# Nanobody design against a bacterial iron-sulfur cluster assembly accessory protein

The target is an iron-sulfur cluster assembly accessory protein from bacteria, and the binder is a nanobody.

Target sequence: MNITLTDDAATRLRTLLENEGEDACIRIRETKIGAACKARIVLVLSIDEREDEDVEEEAGALPFVINSDLVDQYGEAFSVSLDGMKVPVVVAEG

Starting nanobody: QVQLQESGGGLVQAGGSLRLSCAASGNTSRIFAVGWYRQAPGKERELVASITSYGITKYADSVKGRFTISRDNAKNTVYLQMNSLKPEDTAVYYCAATLDFTSPLLLGNEEVYSYWGQGTQVTVSS

Backbone model:
């Protein structure tokens, strides 16, 4: 797995993890956005803990995890940055 | 991982005020955003207000200027202060939380929220 992480996103994510225990990770997961027939699946980030089926990668000294099924679906390359409202976001590159 | 419990509902006369509380327990430091939703009989559930861990708030047009969402991180509680209540505000009010880092513009989508309280009834009599 390969995480491309911008400096500002790394700083924000480190700050979010400061109040967490050493078991906390940054999780990539799918979620559904939109209503009814216009719903779409997107990737999002959250704070979580490791699970047995996870693939793990360190980037910017931060632990990232993703379920191995999602790597099979989206590939191994992901970009992590901040959006215009400074929310951490993730996009599959591959 | 996160449990939410609403309180503060009840019966109030039009023009009155109530403060709802959403107490969170479990992995509360991981909550990115909390939303208050309401559902009146025969209607779809709608977003009332949301607040992010960054303090960014959003309100439904029908409640702007009357309702205020806030949080107390020390108590792991999010509040909805409801002023100038109208009979149209009568509904079951739910708090909901997401751990997903989500743009405030998207927090109106119910499916973003993984954790929901059981709801508290607010009844505004004329």
């Amino acid at each position: 797995m390969n995480i491309t992480l911008t400096d500002d996103a790394a700083t924000r994510l480190r700050t979010l993890l400061e109040n967490e225990g050493e078991d906390a990770c940054i999780r990539i997961r799918e979620t559904k956005i939109g209503a009814a027939c216009k719903a779409r699946i997107v990737l999002v980030l959250s704070i979580d803990e490791r699970e047995d089926e996870d693939v793990e990668e360190e980037a910017g000294a931060l632990p990232f995890v993703i379920n191995s099924d999602l790597v099979d679906q989206y590939g191994e390359a992901f970009s992590v940055s901040l959006d215009g409202m400074k929310v951490p976001v993730v996009v599959a590159e591959g | 991982q996160v449990q939410l419990q609403e309180s503060g509902g009840g019966l109030v006369q039009a023009g009155g005020s109530l403060r709802l509380s959403c107490a969170a327990s479990g992995n509360t430091s991981r909550i990115f955003a909390v939303g208050w939703y309401r559902q009146a009989p025969g209607k779809e559930r709608e977003l009332v207000a949301s607040i992010t861990s960054y303090g960014i708030t959003k309100y439904a047009d029908s409640v702007k200027g009357r309702f205020t969402i806030s949080r107390d991180n020390a108590k792991n509680t999010v509040y909805l202060q409801m002023n100038s209540l109208k009979p149209e505000d009568t509904a079951v009010y739910y708090c909901a939380a997401t751990l997903d880092f989500t743009s405030p513009l998207l927090l109106g989508n119910e499916e973003v929220y993984s954790y929901w309280g059981q709801g508290t009834q607010v009844t505004v009599s004329s």

Structures and outcomes alike are computed: a model's judgement of each predicted complex, not a laboratory measurement, decides whether a candidate counts as better or worse. Residues are numbered sequentially along each chain as shown, not by an antibody scheme.

## 1. Tryptophan in place of Glu111

The first candidate puts tryptophan in place of Glu111, in the binder's third hypervariable loop (CDR3). Its predicted affinity is lower than that of the starting design, which remains the incumbent. Glu111 only grazes the target's Thr31, Lys32 and Gly34. Trp111 lies against Lys32 and Ala36 and hydrogen-bonds to the backbone of Gly34, while the binder's Asn109 gains contact with the target's Ile33. The added contacts don't account for the drop; losing a negative charge near Lys32 may contribute.

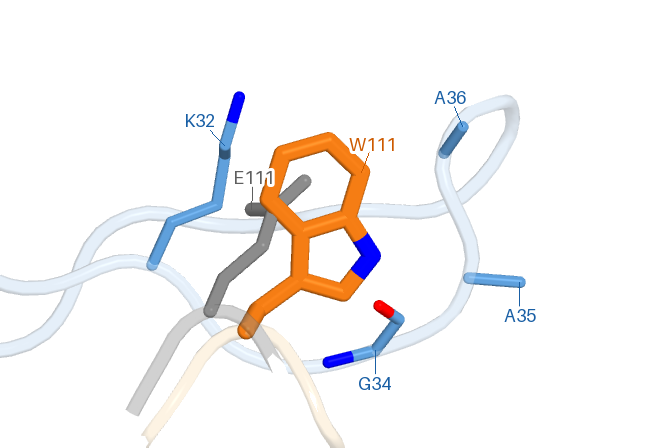
Tryptophan in place of Glu111, with the old side chain in gray, the new one in orange and the target's Lys32, Gly34, Ala35 and Ala36 in blue. These views use one predicted model apiece and draw its polar contacts as dashes; the text counts only contacts that most of the models share.

## 2. Isoleucine in place of Pro104, tyrosine in place of Glu111

This candidate carries two CDR3 substitutions, isoleucine in place of Pro104 and tyrosine in place of Glu111. It is a far poorer predicted binder than the incumbent, which stays unchanged. Pro104 rests on the target's Met85, and Ile104 holds no lasting contact. Tyr111 also loses the light touch that Glu111 has on Thr31, Lys32 and Gly34. Elsewhere, the binder's Ser29 gives up its hydrogen bond to the target's Glu20. The loss of contacts fits the result, but the pair can't be separated.

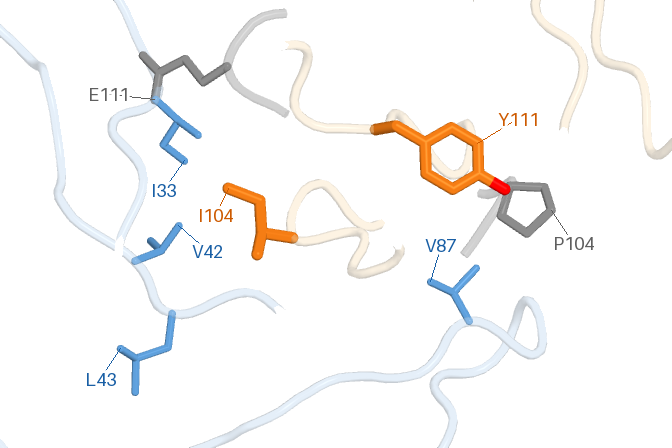
Isoleucine in place of Pro104 and tyrosine in place of Glu111, with the old binder laid onto the new pose, near the target's Ile33, Val42, Leu43 and Val87.

## 3. Leucine in place of Phe101, valine in place of Ser103

Here leucine takes the place of Phe101 and valine that of Ser103, both in CDR3. The predicted effect is strongly negative, and the incumbent stands. Phe101 is buried among the target's Leu13, Leu16, Leu45, Ser46, Ile47 and Pro88, and its backbone pairs with that of Leu45. Ser103 merely brushes Asp83, Met85 and Val87. With both changed, the model can't place either new residue reliably. Losing the aromatic ring at 101 is a likely factor, though the valine may share the blame.

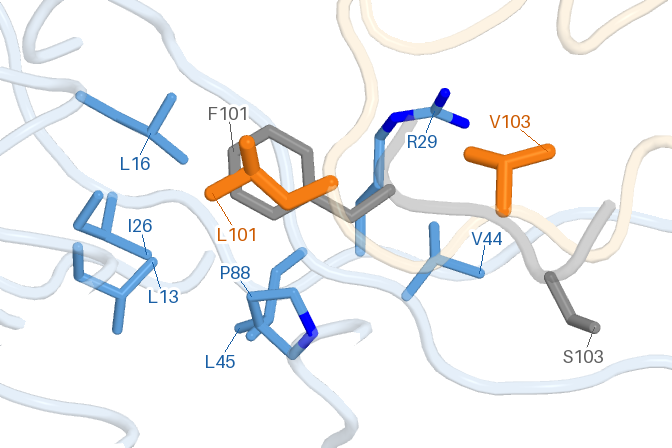
Leucine in place of Phe101 and valine in place of Ser103, near the target's Leu13, Leu16, Ile26, Arg29, Val44, Leu45 and Pro88.

## 4. Proline in place of Asn109, glutamate in place of Val112

Proline replaces Asn109 and glutamate replaces Val112, again in CDR3. The pair is expected to be a weaker binder than the incumbent, so neither is kept. Asn109 hydrogen-bonds to the backbone of the target's Gly34; Pro109 can only pack against that glycine. Glu112 turns a glancing contact with Lys32 and Ile33 into packing on Ile33 and a hydrogen bond to its backbone. The binder's Ser103 gains a hydrogen bond to the target's Asp83, but Tyr54 loses one to Arg12. The lost polar contact at 109 may matter, but the test doesn't isolate it.

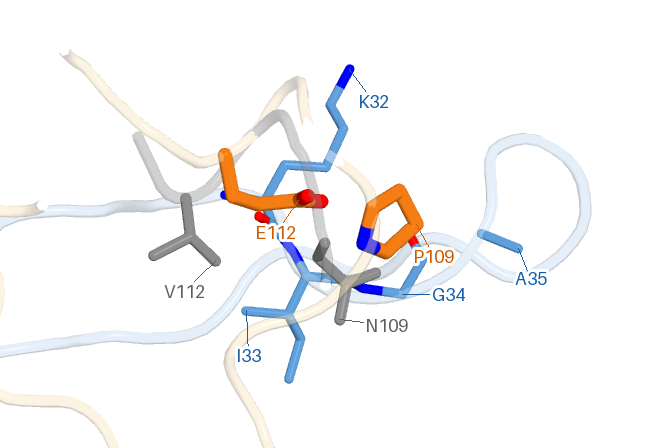
Proline in place of Asn109 and glutamate in place of Val112, near the target's Lys32, Ile33, Gly34 and Ala35.

## 5. Asparagine in place of Lys58

The next candidate has asparagine in place of Lys58, in the second loop (CDR2). Predicted affinity is essentially unchanged, and the incumbent keeps its lysine. Neither side chain makes lasting contact with the target in these models, which fits the flat result.

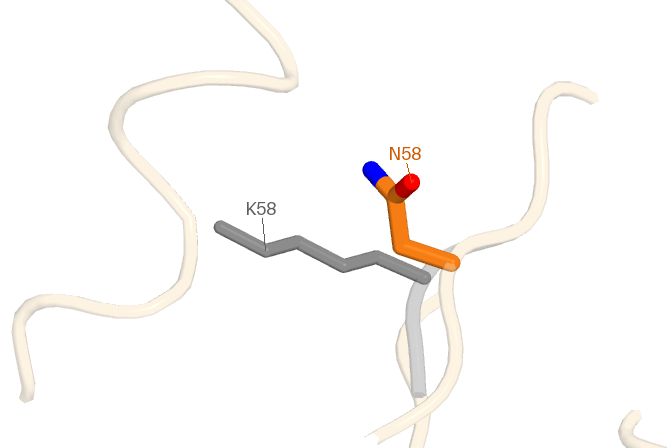
Asparagine in place of Lys58, with no target residue close enough to be drawn.

## 6. Glutamate in place of Ser103

With glutamate in place of Ser103, the candidate is about as good a predicted binder as the incumbent, and the substitution isn't carried forward. The serine only skims the target's Asp83, Met85 and Val87, whereas Glu103 brings a second negative charge close to Asp83. Meanwhile the binder's Ile56 settles on Met85 and Asn109 on Ile33. Those new contacts may offset the repulsion between the two acids.

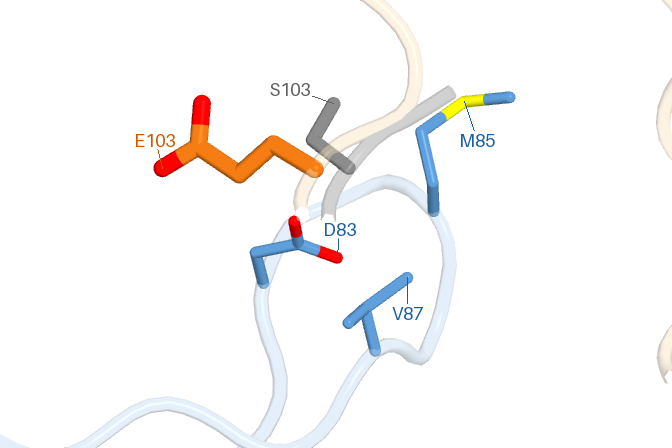
Glutamate in place of Ser103, near the target's Asp83, Met85 and Val87.

## 7. Proline in place of Leu105

Proline in place of Leu105, in CDR3, is expected to make a stronger binder, and this candidate becomes the incumbent. Both the old and new side chains do little more than graze the target's Met85. The visible gain is next door, where Ser103 now hydrogen-bonds to Asp83. That bond can't be the whole explanation, since it also appears in the weaker candidate with Pro109 and Glu112.

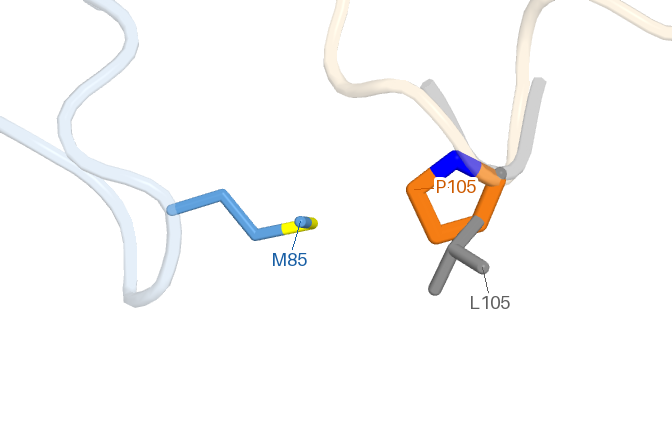
Proline in place of Leu105, near the target's Met85.

## 8. Isoleucine in place of Ser103, tryptophan in place of Leu106

Starting now from the design with Pro105, this candidate places isoleucine at Ser103 and tryptophan at Leu106. Predicted affinity is much lower, and the incumbent is retained. Ser103 holds a hydrogen bond to the target's Asp83, and Leu106 lightly touches Ile33. The model finds no dependable position for either replacement. Isoleucine's side chain can't hydrogen-bond to Asp83, which may be part of the problem; the tryptophan's share is unknown.

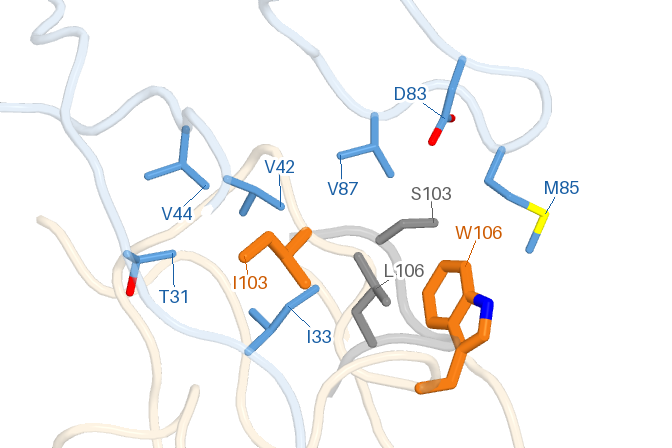
Isoleucine in place of Ser103 and tryptophan in place of Leu106, near the target's Thr31, Ile33, Val42, Val44, Asp83, Met85 and Val87.

## 9. Tyrosine in place of Ser29 and Ser103

Two serines become tyrosines, Ser29 in the first loop (CDR1) and Ser103 in CDR3. The result is a far poorer predicted binder, so both serines stay. Each serine hydrogen-bonds to an acid on the target, Ser29 to Glu20 and Ser103 to Asp83. The tyrosines press against those acids instead, with Tyr103 also reaching Met85. The binder's Pro104 gains contact with Val87, while Arg30 no longer packs on Glu20. Swapping small polar groups for bulky rings beside the acids may be the cost, but the two positions aren't separated.

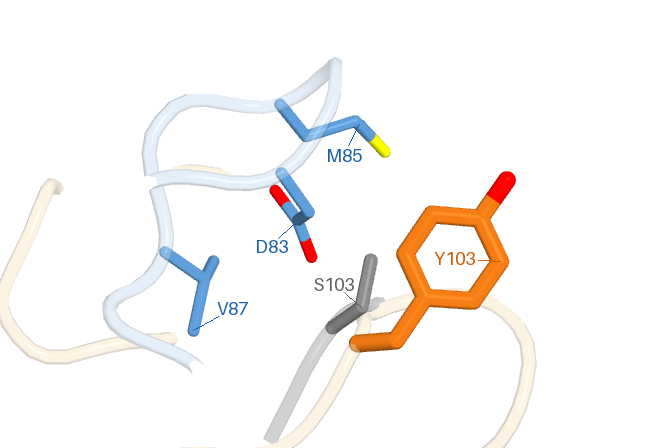
Tyrosine in place of Ser103, near the target's Asp83, Met85 and Val87.

## 10. Leucine in place of Arg30

Leucine in place of Arg30, in CDR1, has a large negative predicted effect, and the arginine remains. Arg30 forms salt bridges with the target's Glu20 and Glu49 and also lies against Ile47. Leu30 keeps only the contact with Ile47. The likely reason is charge: leucine offers nothing to balance the two acids.

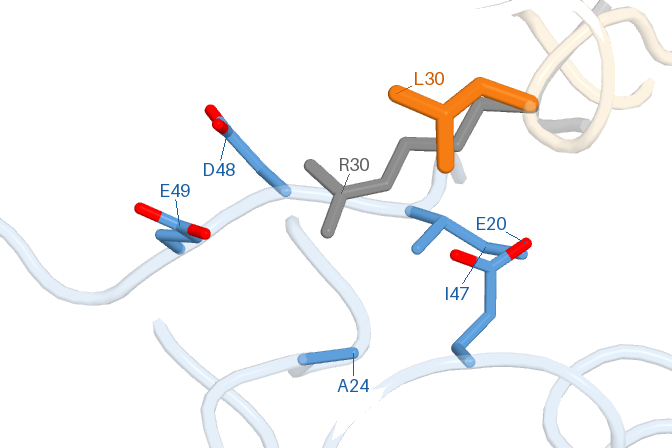
Leucine in place of Arg30, near the target's Glu20, Ala24, Ile47, Asp48 and Glu49.

## 11. Asparagine in place of Tyr113

This candidate has asparagine in place of Tyr113, late in CDR3. It is predicted to bind about as well as the incumbent, which isn't replaced. Neither residue makes lasting contact with the target. Small shifts appear elsewhere: the binder's Phe32 reaches Leu16 and Tyr54 reaches Lys86, while Arg30 loses its packing on Glu49. These changes come with no clear net effect.

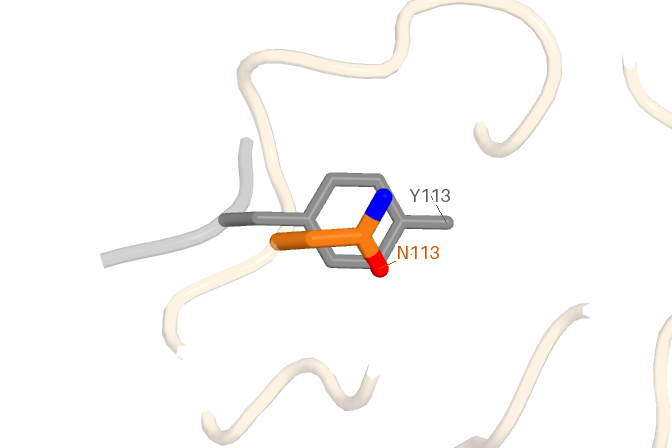
Asparagine in place of Tyr113, with no target residue close enough to be drawn.

## 12. Isoleucine in place of Phe101

Isoleucine in place of Phe101 is a single substitution, and it makes a much weaker predicted binder; the incumbent stands. Ile101 keeps the backbone pairing with the target's Leu45 and still touches Leu16, Leu45, Ser46 and Pro88, but loses Leu13 and Ile47. The binder's Phe32 also loses Val87. The smaller, non-aromatic side chain probably fills this greasy pocket less well.

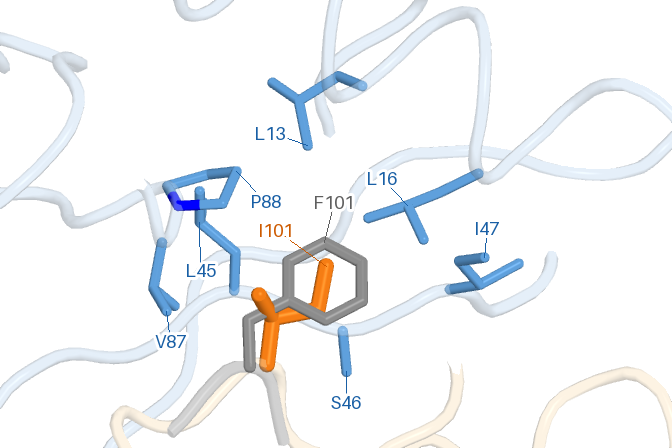
Isoleucine in place of Phe101, near the target's Leu13, Leu16, Leu45, Ser46, Ile47, Val87 and Pro88.

## 13. Aspartate in place of Leu99

Aspartate in place of Leu99, near the start of CDR3, sends predicted affinity sharply down, and leucine is retained. Leu99 has only slight contact with the target's Leu45, Ser46 and Ile47, yet the model can't position Asp99 with confidence. A negative charge is probably unwelcome beside these largely nonpolar neighbours.

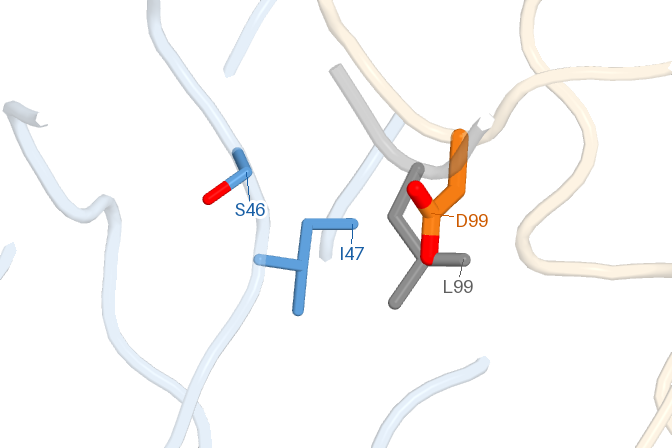
Aspartate in place of Leu99, near the target's Ser46 and Ile47.

## 14. Isoleucine in place of Tyr54, aspartate in place of Phe101

Isoleucine goes in for Tyr54 in CDR2 and aspartate for Phe101 in CDR3. Together they are expected to bind far more weakly than the incumbent, which is unchanged. Tyr54 packs on the target's Arg12 and Leu16, and Phe101 fills its pocket as before. Neither new residue gets a trustworthy placement. Putting a charge into the nonpolar pocket at 101 is a plausible cause, but the effect of Ile54 remains unknown.

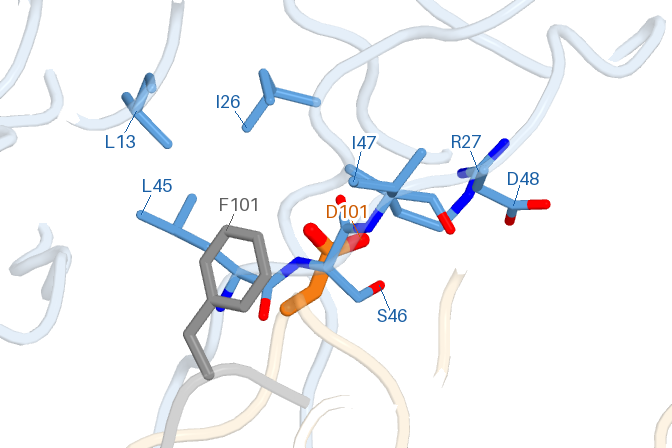
Aspartate in place of Phe101, laid onto the earlier design's pose, near the target's Leu13, Ile26, Arg27, Leu45, Ser46, Ile47 and Asp48.

## 15. Leucine in place of Asp100, asparagine in place of Tyr113

Leucine replaces Asp100 in CDR3, and asparagine again replaces Tyr113. The predicted effect is positive, and both substitutions join Pro105 in the new incumbent. Asp100 has a salt bridge with the target's Arg29 and packs on Val44; Leu100 gives up the salt bridge and lies on Thr31 and Val44. The binder's Ser103 also gains contact with Val87. Asn113 alone made no difference against the same incumbent, so Leu100 probably matters most, perhaps because a nonpolar side chain suits Val44. A joint effect remains possible.

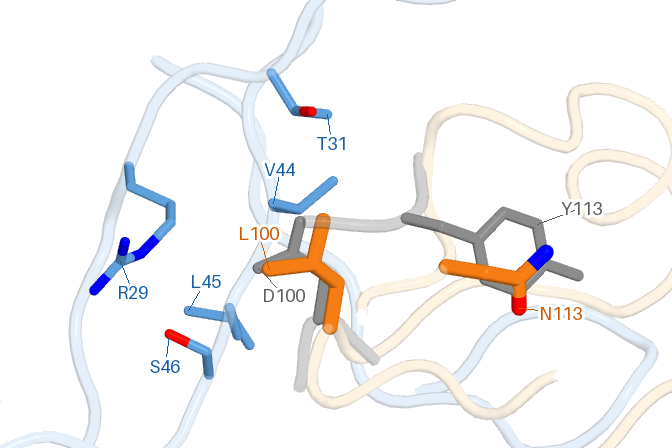
Leucine in place of Asp100 and asparagine in place of Tyr113, near the target's Arg29, Thr31, Val44, Leu45 and Ser46.

## 16. Asparagine in place of Lys58, aspartate in place of Ser114

Asparagine returns in place of Lys58, now with aspartate in place of Ser114 at the end of CDR3. This candidate is a better predicted binder, and it becomes the incumbent with both substitutions. Lys58 and Asn58 alike pack on the target's Met85, and residue 114 has no lasting contact before or after. The contacts therefore leave the gain unexplained. Asn58 alone was neutral in the starting design, but that background was different, so the credit stays shared.

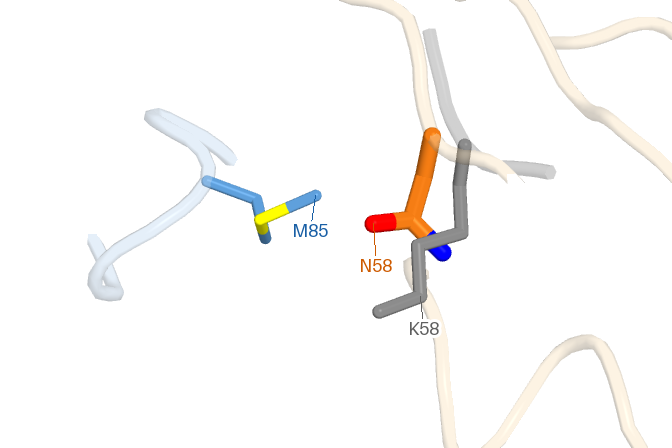
Asparagine in place of Lys58, near the target's Met85.

## 17. Glutamate in place of Arg30, tyrosine in place of Leu106

This pair sets glutamate in place of Arg30 and tyrosine in place of Leu106. Its predicted affinity is far lower, and the incumbent keeps both original residues. Arg30 bridges the target's Glu20 and Glu49, while Leu106 just touches Ile33, Val42 and Val44. Neither replacement is placed with confidence. Glu30 would set like charge against two acids, a probable contributor, though Tyr106 may add to the loss.

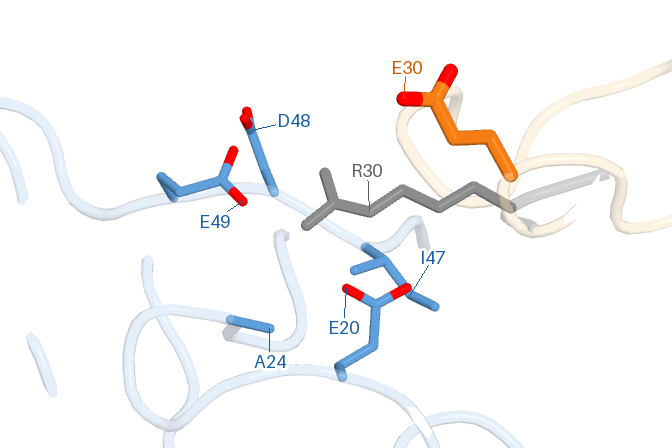
Glutamate in place of Arg30, laid onto the earlier design's pose, near the target's Glu20, Ala24, Ile47, Asp48 and Glu49.

## 18. Alanine in place of Leu106

Alanine in place of Leu106 leaves predicted affinity about where it was, and the leucine stays. The faint contacts with the target's Ile33, Val42 and Val44 disappear. They were slight to begin with, so trimming the side chain probably costs little.

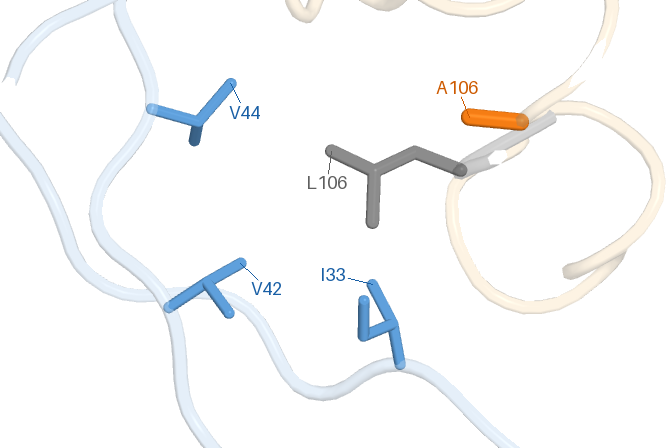
Alanine in place of Leu106, near the target's Ile33, Val42 and Val44.

## 19. Tyrosine in place of Phe32

Tyrosine in place of Phe32, in CDR1, makes a far poorer predicted binder, so phenylalanine is kept. Phe32 packs on the target's Leu16 and Val87, which Tyr32 hardly meets. The binder's Tyr54 loses Lys86, while Arg30 regains Glu49. The added hydroxyl is probably a poor match for two nonpolar neighbours.

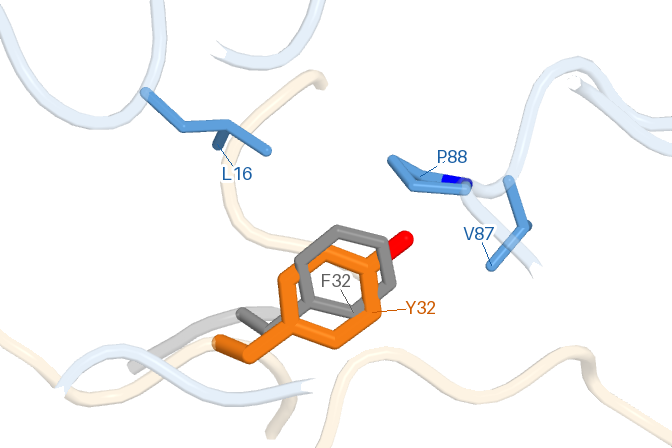
Tyrosine in place of Phe32, near the target's Leu16, Val87 and Pro88.

## The final design

The best design overall is the candidate that introduced Asn58 and Asp114. It also carries Leu100, Pro105 and Asn113, and is predicted to bind far better than the starting nanobody.

Final nanobody: QVQLQESGGGLVQAGGSLRLSCAASGNTSRIFAVGWYRQAPGKERELVASITSYGITNYADSVKGRFTISRDNAKNTVYLQMNSLKPEDTAVYYCAATLLFTSPPLLGNEEVNDYWGQGTQVTVSS

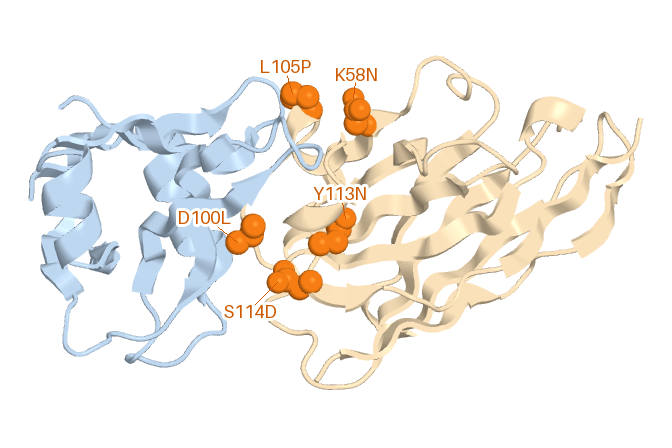
The whole final complex, with the target in pale blue, the binder in pale orange and the side chains that differ from the start as orange spheres.

## What this target wants from a binder

The predictions favor a large aromatic residue at binder position 101, set among the target's Leu13, Leu16, Leu45, Ile47 and Pro88. Isoleucine alone is much worse there, and leucine and aspartate both fail in pairs. Position 32 favors phenylalanine, without tyrosine's hydroxyl, against Leu16 and Val87.

Position 30 calls for a positive charge facing Glu20 and Glu49. Losing it is costly, and the pair that reverses it fares just as badly. Leucine at 100 looks favorable over Thr31 and Val44, although it was tested only alongside Asn113. At 99, aspartate is best avoided.

Around Asp83, a small polar residue at 103 is the safer choice. Glutamate was neutral in the starting design, while valine, isoleucine and tyrosine appear only in failed pairs. Near Gly34, the predictions favor keeping Glu111 over tryptophan, and more tentatively Asn109, whose replacement was tested only in a pair.

Proline at 105 is predicted to help, for reasons the contacts only partly show. Position 106 tolerates alanine, but tryptophan and tyrosine there belong to failed pairs. Asn58 and Asp114 are best treated as a pair whose benefit is unexplained.